An arginine near the end of a helix stood out on the surface of FliS, a flagellar secretion chaperone from Zetaproteobacteria, where an antibody Fv met it with paired glutamates. Nothing here was measured: all structures and binding effects were computed predictions.

Target sequence: MTGYKAYQGNQVDGATPLGLVLLTYDALYKSLGRARLGVESKDMMLESEQTARALEALIELSTSLNMEEGGEVAVNLARLYIYMNERLVSDMCSGSVVAIDETMALTQTLRDAWKGLDDRQRKPAMRSQASMGGMQTATAAYGY

Starting Fv, numbered sequentially along each chain: VH: QVQLQQSGTELKKPGASVKISCKATGYTVILHATEWIKQRPGHGLEWIGEIFPLFASINYNENFKGKATFTANTSSNTVYMQLSSLTSEDSAVYYCARTQNGTTIIYWGQGTLVTVSA VL: DIVMTQSQKFMSTSVGDRVSVTCKASQNIGNKLAWYQEKPGQSPKTLIYSTSNRLSGVPDRFTGSASGTDFTLTITNVQSEDLAEYFCQQTYALPNTFGGGTKLEIK

In silico complex, binder last:
């Protein structure tokens, strides 16, 4: 994630800015899956370590938000990341996978949402100015 | 279980407007694009546009700009489409639908019949 | 706008047969094509996305394929419940246009 953190609001190394957001969601999802395995196998070290990595990914997603240019989208994302963080912390070492499963589902939903937006952005020459408005705001949330 | 429940049949006179609701259960409308589709007998399916509240994004098919207006009420988990200045050409079944994996529609509402007659 | 053409408006077949519904895009759309089934009196139902990926719960006798801009929904071992209208839709560029539909009749 060095490229993502180093280039807040800018193009990051070796990937599109949206591509790096998607990679961070993939890392978050992977850490949550491994934390889930830790809960199921009663391996508190694995659960702790992987939950901490998931929380680090959420912090990176939150701190990389461009609140000045991202408008309502940046605020909505920030609130959602805070919720996910609180859920994970609340259920940590409780023996329950409920918060992990909820957070994994949200992570996948967010990943799909950004991918859908990215797919629309790739459309050549046929887009009107009006059709770009929401997309510009969404990418501005991460300086894209 | 994901469901999209649309408001019921509408009978309208030319020049009136209509507002169709689409209430989602099993997911939050904020996190997904909601598509609107028109079906006239013998004319197949026509994409009206979409609303994606998370991204504050609304896209209209050019043919429906000025005709259709999308809004969302996130507290009631409901999306709306208003059709203005109704003509007989607006008589159709209207569907709301939710996407997954980008722009692919996975879940369909039950449809709302709008009939416009003098 | 990308035009999606389903050249056959009506097709007739018998139970047990193999039938192919075709859809042609007016430009390259990659694999961004979906197929829908609309049975009489019911809402459309998604069968296939990204050209060839069946949705969960769709029988494996429905398959999707493509050659260039020519897309095909193949139904093998046709059943009486396959009586429906079939639509393609491109999901490559806005507006996400539909084909005109193909009504499949079962004898």
């Amino acid at each position: 994630m060095t490229g993502y953190k180093a280039y807040q609001g800018n193009q990051v190394d070796g990937a599109t800015p949206l591509g790096l957001v998607l990679l961070t969601y993939d890392a978050l999802y992977k850490s949550l899956g491994r934390a889930r395995l830790g809960v199921e196998s009663k391996d508190m070290m694995l659960e702790s370590e992987q939950t901490a990595r998931a929380l680090e990914a959420l912090i990176e997603l939150s701190t990389s938000l461009n609140m000045e240019e991202g408008g309502e989208v940046a605020v909505n994302l920030a609130r959602l990341y805070i919720y996910m963080n609180e859920r994970l912390v609340s259920d940590m070492c409780s023996g329950s996978v409920v918060a992990i499963d909820e957070t994994m589902a949200l992570t996948q939903t967010l990943r799909d949402a950004w991918k859908g937006l990215d797919d629309r952005q790739r459309k050549p020459a046929m887009r009107s100015q009006a059709s770009m408005g929401g997309m510009q705001t969404a990418t501005a949330a991460y300086g894209y | 279980q994901v469901q999209l429940q649309q408001s019921g049949t509408e009978l309208k006179k030319p020049g009136a407007s209509v507002k169709i609701s689409c209430k989602a259960t099993g997911y939050t409308v904020i996190l997904h694009a909601t598509e609107w589709i028109k079906q006239r007998p013998g004319h197949g399916l026509e994409w009206i546009g979409e609303i994606f509240p998370l991204f504050a994004s609304i896209n209209y098919n050019e043919n429906f700009k000025g005709k259709a207006t999308f809004t969302a009420n996130t507290s009631s988990n409901t999306v709306y489409m208003q059709l203005s200045s109704l003509t007989s050409e607006d008589s159709a079944v209207y569907y709301c639908a939710r996407t997954q994996n980008g722009t692919t529609i996975i879940y369909w509402g039950q449809g709302t019949l709008v009939t416009v007659s003098a | 706008d990308i035009v999606m053409t389903q050249s056959q408006k009506f097709m007739s077949t018998s139970v047990g047969d193999r039938v192919s519904v075709t859809c042609k895009a007016s430009q390259n759309i990659g694999n961004k094509l979906a197929w829908y089934q609309e049975k009489p009196g019911q809402s459309p139902k998604t069968l296939i996305y990204s050209t060839s990926n069946r949705l969960s719960g769709v029988p494996d006798r429905f398959t999707g394929s493509a050659s260039g801009t020519d897309f095909t929904l193949t139904i093998t071992n046709v059943q009486s419940e396959d009586l429906a209208e079939y639509f393609c839709q491109q999901t490559y560029a806005l507006p996400n246009t539909f084909g005109g539909g193909t009504k499949l009749e079962i004898k």

That arginine, target R120, formed salt bridges with heavy-chain E35 and E50. Nearby, heavy-chain F52, L54 and F55 covered a hydrophobic patch including target L77, A113, W114 and L117. The light chain faced the loop at target R122 and K123. Each variant was compared with the best design so far, called the parent sequence.

Heavy-chain A33→F was predicted to preserve affinity. The CDR-H1 alanine had only grazed target R120, whereas phenylalanine lay against G116, L117 and R120. The pose shifted, and the added contact brought no clear benefit, so the parent sequence stayed.

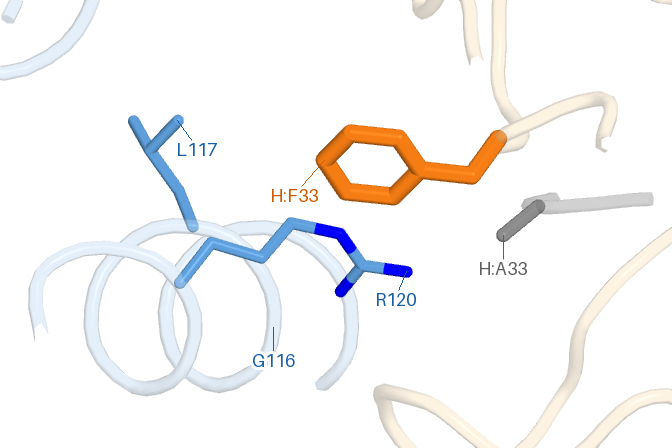
Heavy-chain A33→F beside target G116, L117 and R120, with the old side chain gray, the new one orange and the target's residues blue. Dashes in these pictures mark polar contacts in a single prediction; only those that persist from model to model count as bonds in the text.

Predicted binding with light-chain N96→W improved. The CDR-L3 asparagine had made no consistent contact, but tryptophan packed against target R120. Light-chain L94 joined it there, while heavy-chain T103 lost that contact. An aromatic face suits arginine's flat, charged tip, which may explain the gain. This variant became the parent sequence.

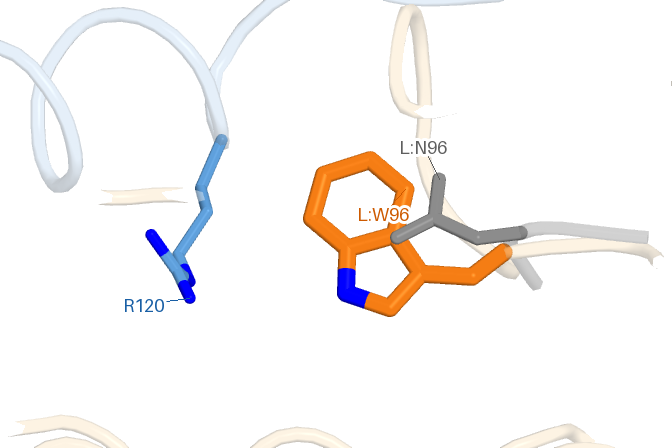
Light-chain N96→W beside target R120.

The variant with heavy-chain F55→L and T103→N underperformed the parent sequence in the model. In CDR-H2, leucine kept target A113 and W114 and made a backbone hydrogen bond to T2, but lost G3 and L117. In CDR-H3, asparagine added a hydrogen bond to target D119. Reduced hydrophobic coverage was a plausible cost, though the mutations were not separated. Both were dropped.

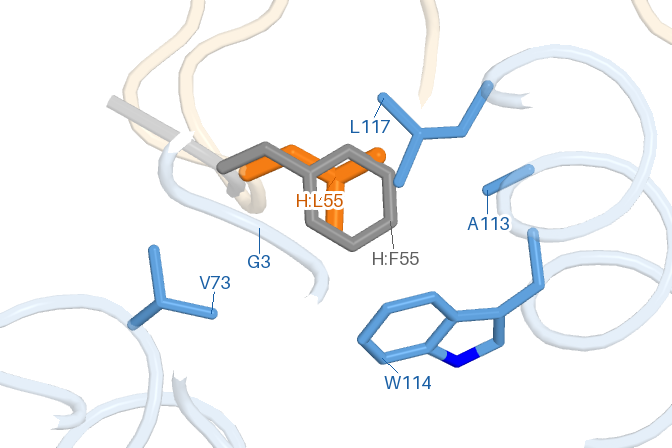
Heavy-chain F55→L among target G3, A113, W114 and L117.

With heavy-chain G102→K in the sequence, expected affinity was essentially unchanged. Lysine retained the glycine's backbone hydrogen bond to target R120, lay along K115 and G116, and formed a salt bridge with D119. Surface salt bridges often barely repay the cost of shedding water, as perhaps happened here. Glycine stayed.

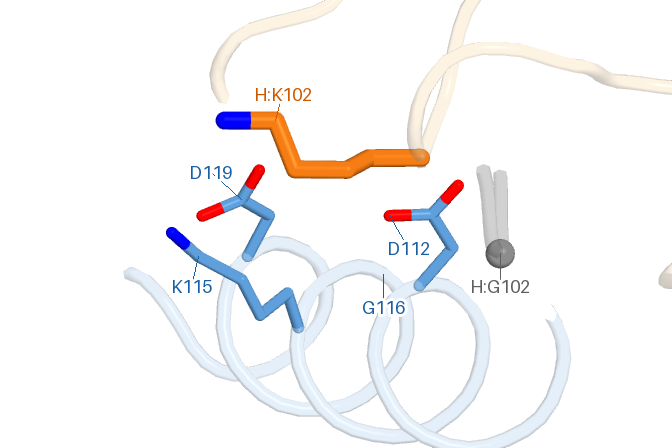
Heavy-chain G102→K near target K115, G116 and D119.

Heavy-chain I30→F with H32→Y was predicted to enhance affinity. Phenylalanine reached target N76, where isoleucine had found no lasting partner. Tyrosine packed against and hydrogen-bonded to target T109, which histidine had only brushed. Either larger CDR-H1 side chain could have helped by closing a gap, and both entered the parent sequence.

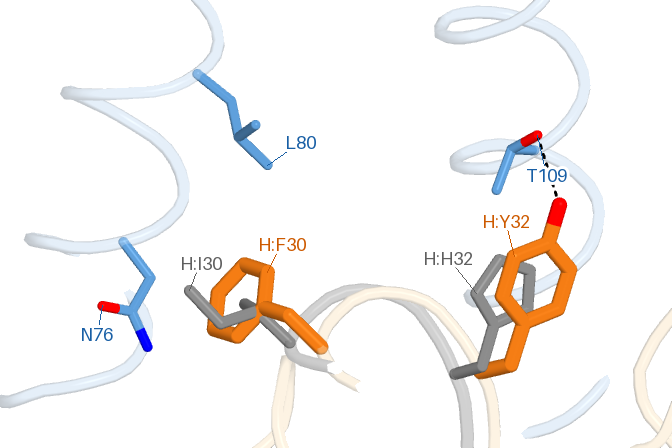
Heavy-chain I30→F and H32→Y near target N76, L80 and T109.

Modelled binding with heavy-chain A33→S held. Like alanine, serine scarcely reached target R120, and its hydroxyl gained no bond to the target. It was not kept.

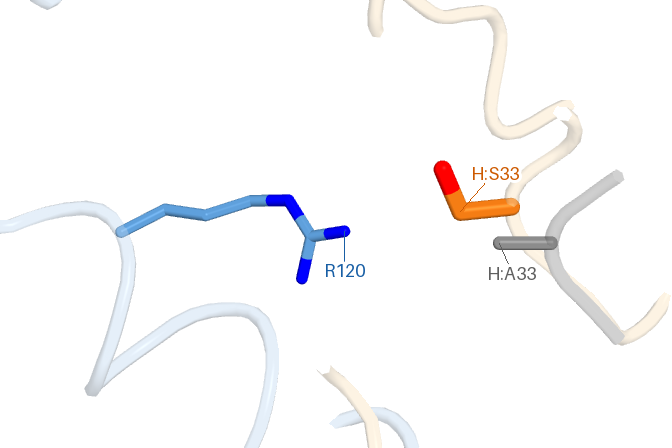
Heavy-chain A33→S near target R120.

The variant with heavy-chain Y32→F, heavy-chain L54→Y and light-chain A93→T was predicted to fall far short of the parent sequence. Phenylalanine still touched target T109 but could not hydrogen-bond to it. Tyrosine pressed on target L77 and L110, in a patch that leucine had touched lightly. Threonine kept target P124 and traded K123 for a hydrogen bond to the R122 backbone. Crowding by the tyrosine was one possibility, but no single cause was isolated. All were discarded.

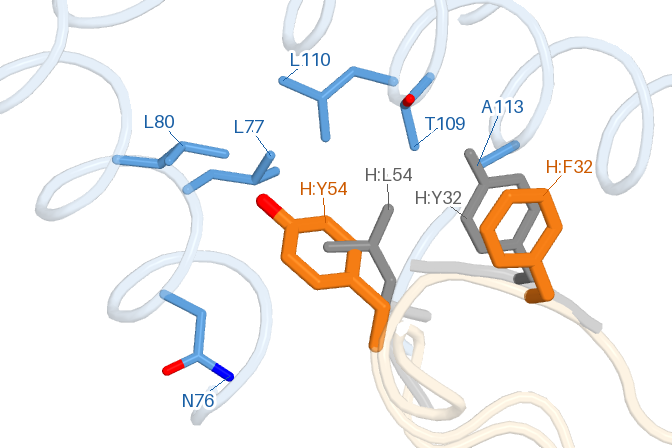
Heavy-chain L54→Y and Y32→F near target L77, T109 and L110.

Once heavy-chain Y32→H was introduced, computed affinity stayed about level. Histidine packed on target T109 without the hydrogen bond, while the backbone of heavy-chain N101 and G102 bonded to target D112. This reversion suggested that the tyrosine's bond was dispensable and that heavy-chain F30 may have supplied much of the earlier gain. The parent sequence kept tyrosine.

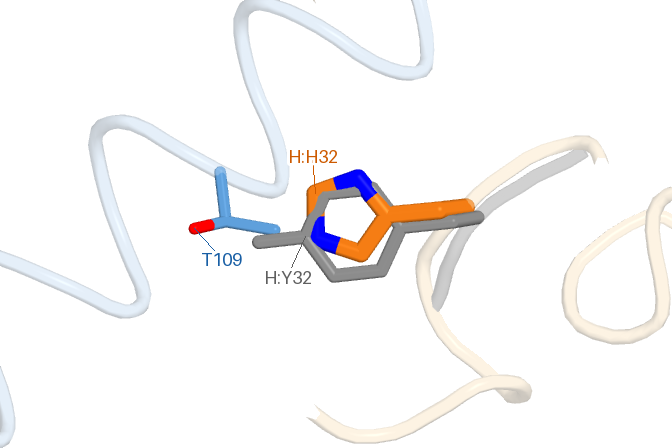
Heavy-chain Y32→H beside target T109.

Heavy-chain L31→P was predicted to lower affinity. Both residues packed against target T109, so the contacts did not explain the loss. Proline restricts the backbone and might have strained CDR-H1. Leucine was retained.

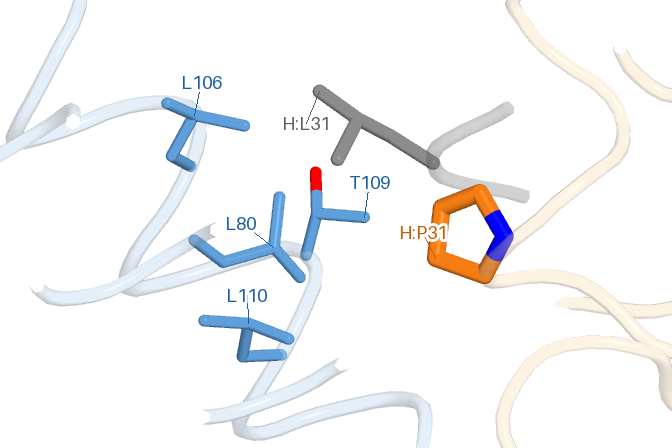
Heavy-chain L31→P near target L80, L106, T109 and L110.

Predicted binding with heavy-chain N59→L and light-chain Y92→R worsened. Leucine found target M132, whereas asparagine had skimmed R120. Arginine hydrogen-bonded to target Q121, giving up the tyrosine's packing and backbone bond with R122. The pose moved, and light-chain A93 lost target K123. Adding positive charge beside this basic loop may have hurt, although that mutation was not tested alone. Neither was kept.

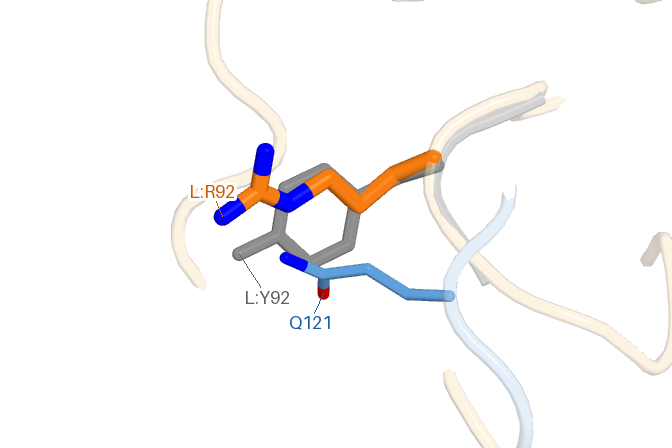
Light-chain Y92→R near target Q121, with the old binder laid onto the new pose.

The variant with heavy-chain F55→N was modelled as binding far more weakly than the parent sequence. Phenylalanine had covered target G3, A113, W114 and L117. With asparagine, the complex could not be placed reliably, so its contacts were unknown. A small polar amide was probably a poor substitute on this hydrophobic patch, and phenylalanine stayed.

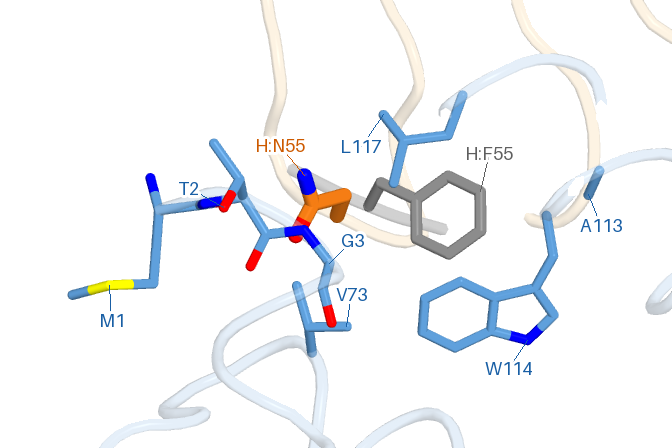
Heavy-chain F55→N near target A113, W114 and L117, with the variant laid onto the earlier design's pose.

With heavy-chain I106→V, light-chain K32→Y and light-chain W96→D together, expected affinity was about the same. Neither isoleucine nor valine engaged the target consistently. In CDR-L1, tyrosine replaced a lysine close to the like-charged target R122, and both packed against and hydrogen-bonded to D119 and R122. Aspartate exchanged tryptophan's packing on target R120 for a salt bridge. The pose shifted, and heavy-chain G102 lost its bond to R120. Gains and losses may have cancelled, and the parent sequence stood.

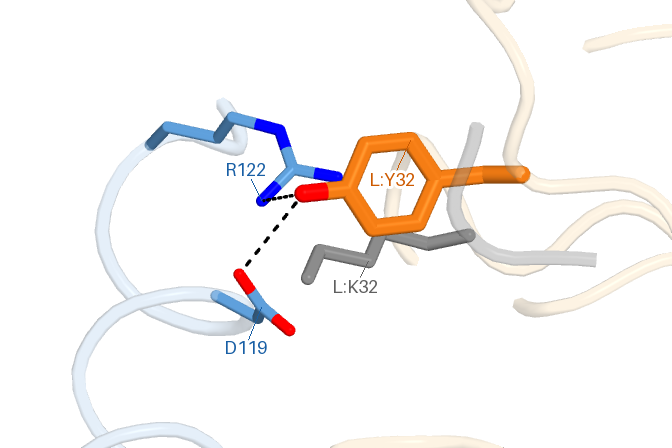
Light-chain K32→Y beside target D119 and R122.

Heavy-chain E50→D, F52→Y and T103→A were together predicted to preserve affinity. The shorter aspartate kept the salt bridge to target R120 but lost the packing. Tyrosine sat on target A113 as phenylalanine had, and alanine stayed against D119, adding a backbone hydrogen bond. Other CDR-H3 hydrogen bonds rearranged without evident advantage, and none of these mutations was carried forward.

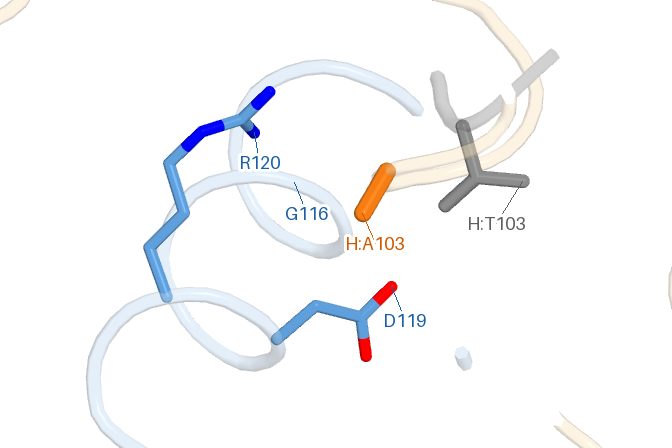
Heavy-chain T103→A near target G116, D119 and R120.

Computed binding with heavy-chain A33→F, heavy-chain A56→V and light-chain K32→Y improved. Phenylalanine packed against target L117 and R120, and valine against E72 and V73, where the alanines had made only glancing contact. Tyrosine replaced the like-charge pairing at target R122 with packing and a hydrogen bond, and the backbone of light-chain T91 also bonded to R122. The phenylalanine and tyrosine had each appeared in neutral variants, so the gain could have come from valine, the combination or the changed background. All were kept.

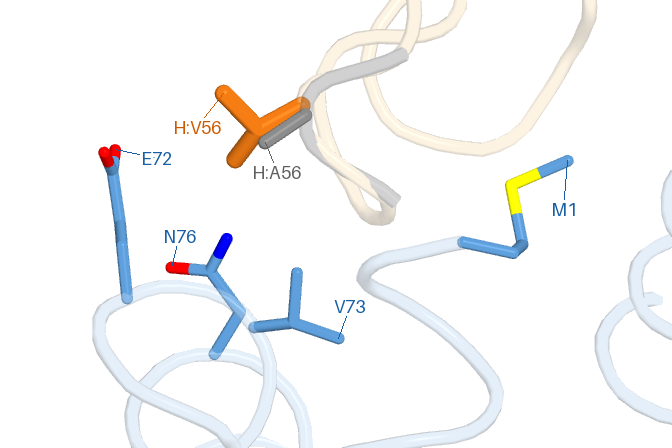
Heavy-chain A56→V beside target E72 and V73.

That variant was the best overall, with a confidently modelled interface and predicted binding far better than at the start. It carried heavy-chain I30→F, H32→Y, A33→F and A56→V, plus light-chain K32→Y and N96→W.

Final sequence: VH: QVQLQQSGTELKKPGASVKISCKATGYTVFLYFTEWIKQRPGHGLEWIGEIFPLFVSINYNENFKGKATFTANTSSNTVYMQLSSLTSEDSAVYYCARTQNGTTIIYWGQGTLVTVSA VL: DIVMTQSQKFMSTSVGDRVSVTCKASQNIGNYLAWYQEKPGQSPKTLIYSTSNRLSGVPDRFTGSASGTDFTLTITNVQSEDLAEYFCQQTYALPWTFGGGTKLEIK

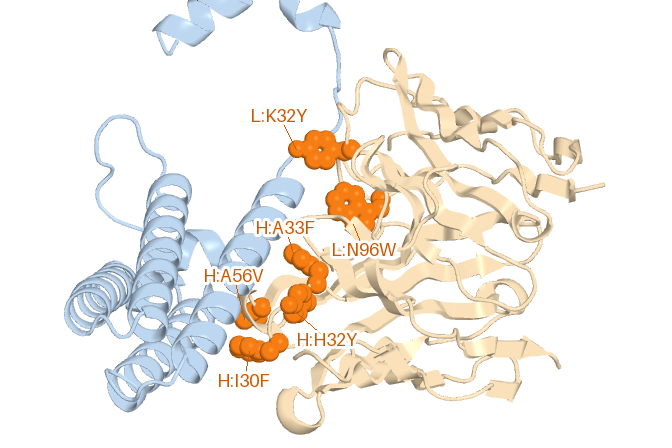
The final complex, with the target pale blue, the binder pale orange and the side chains that differ from the start as orange spheres.

The predictions favored surrounding target R120 with acids at heavy-chain 35 and 50 and an aromatic ring at light-chain 96. They also favored a large hydrophobic ring at heavy-chain 55, over target A113, W114 and L117. The best design extended that packing with phenylalanines at heavy-chain 30 and 33, leucines at 31 and 54, and valine at 56, and it met target R122 with tyrosines at light-chain 32 and 92. The clearest choices to avoid were a small polar residue at heavy-chain 55 and proline at heavy-chain 31. Tyrosine at heavy-chain 54 and arginine at light-chain 92 were suspect, though tested only alongside other mutations. Extra polar contacts with target D119 brought no evident reward.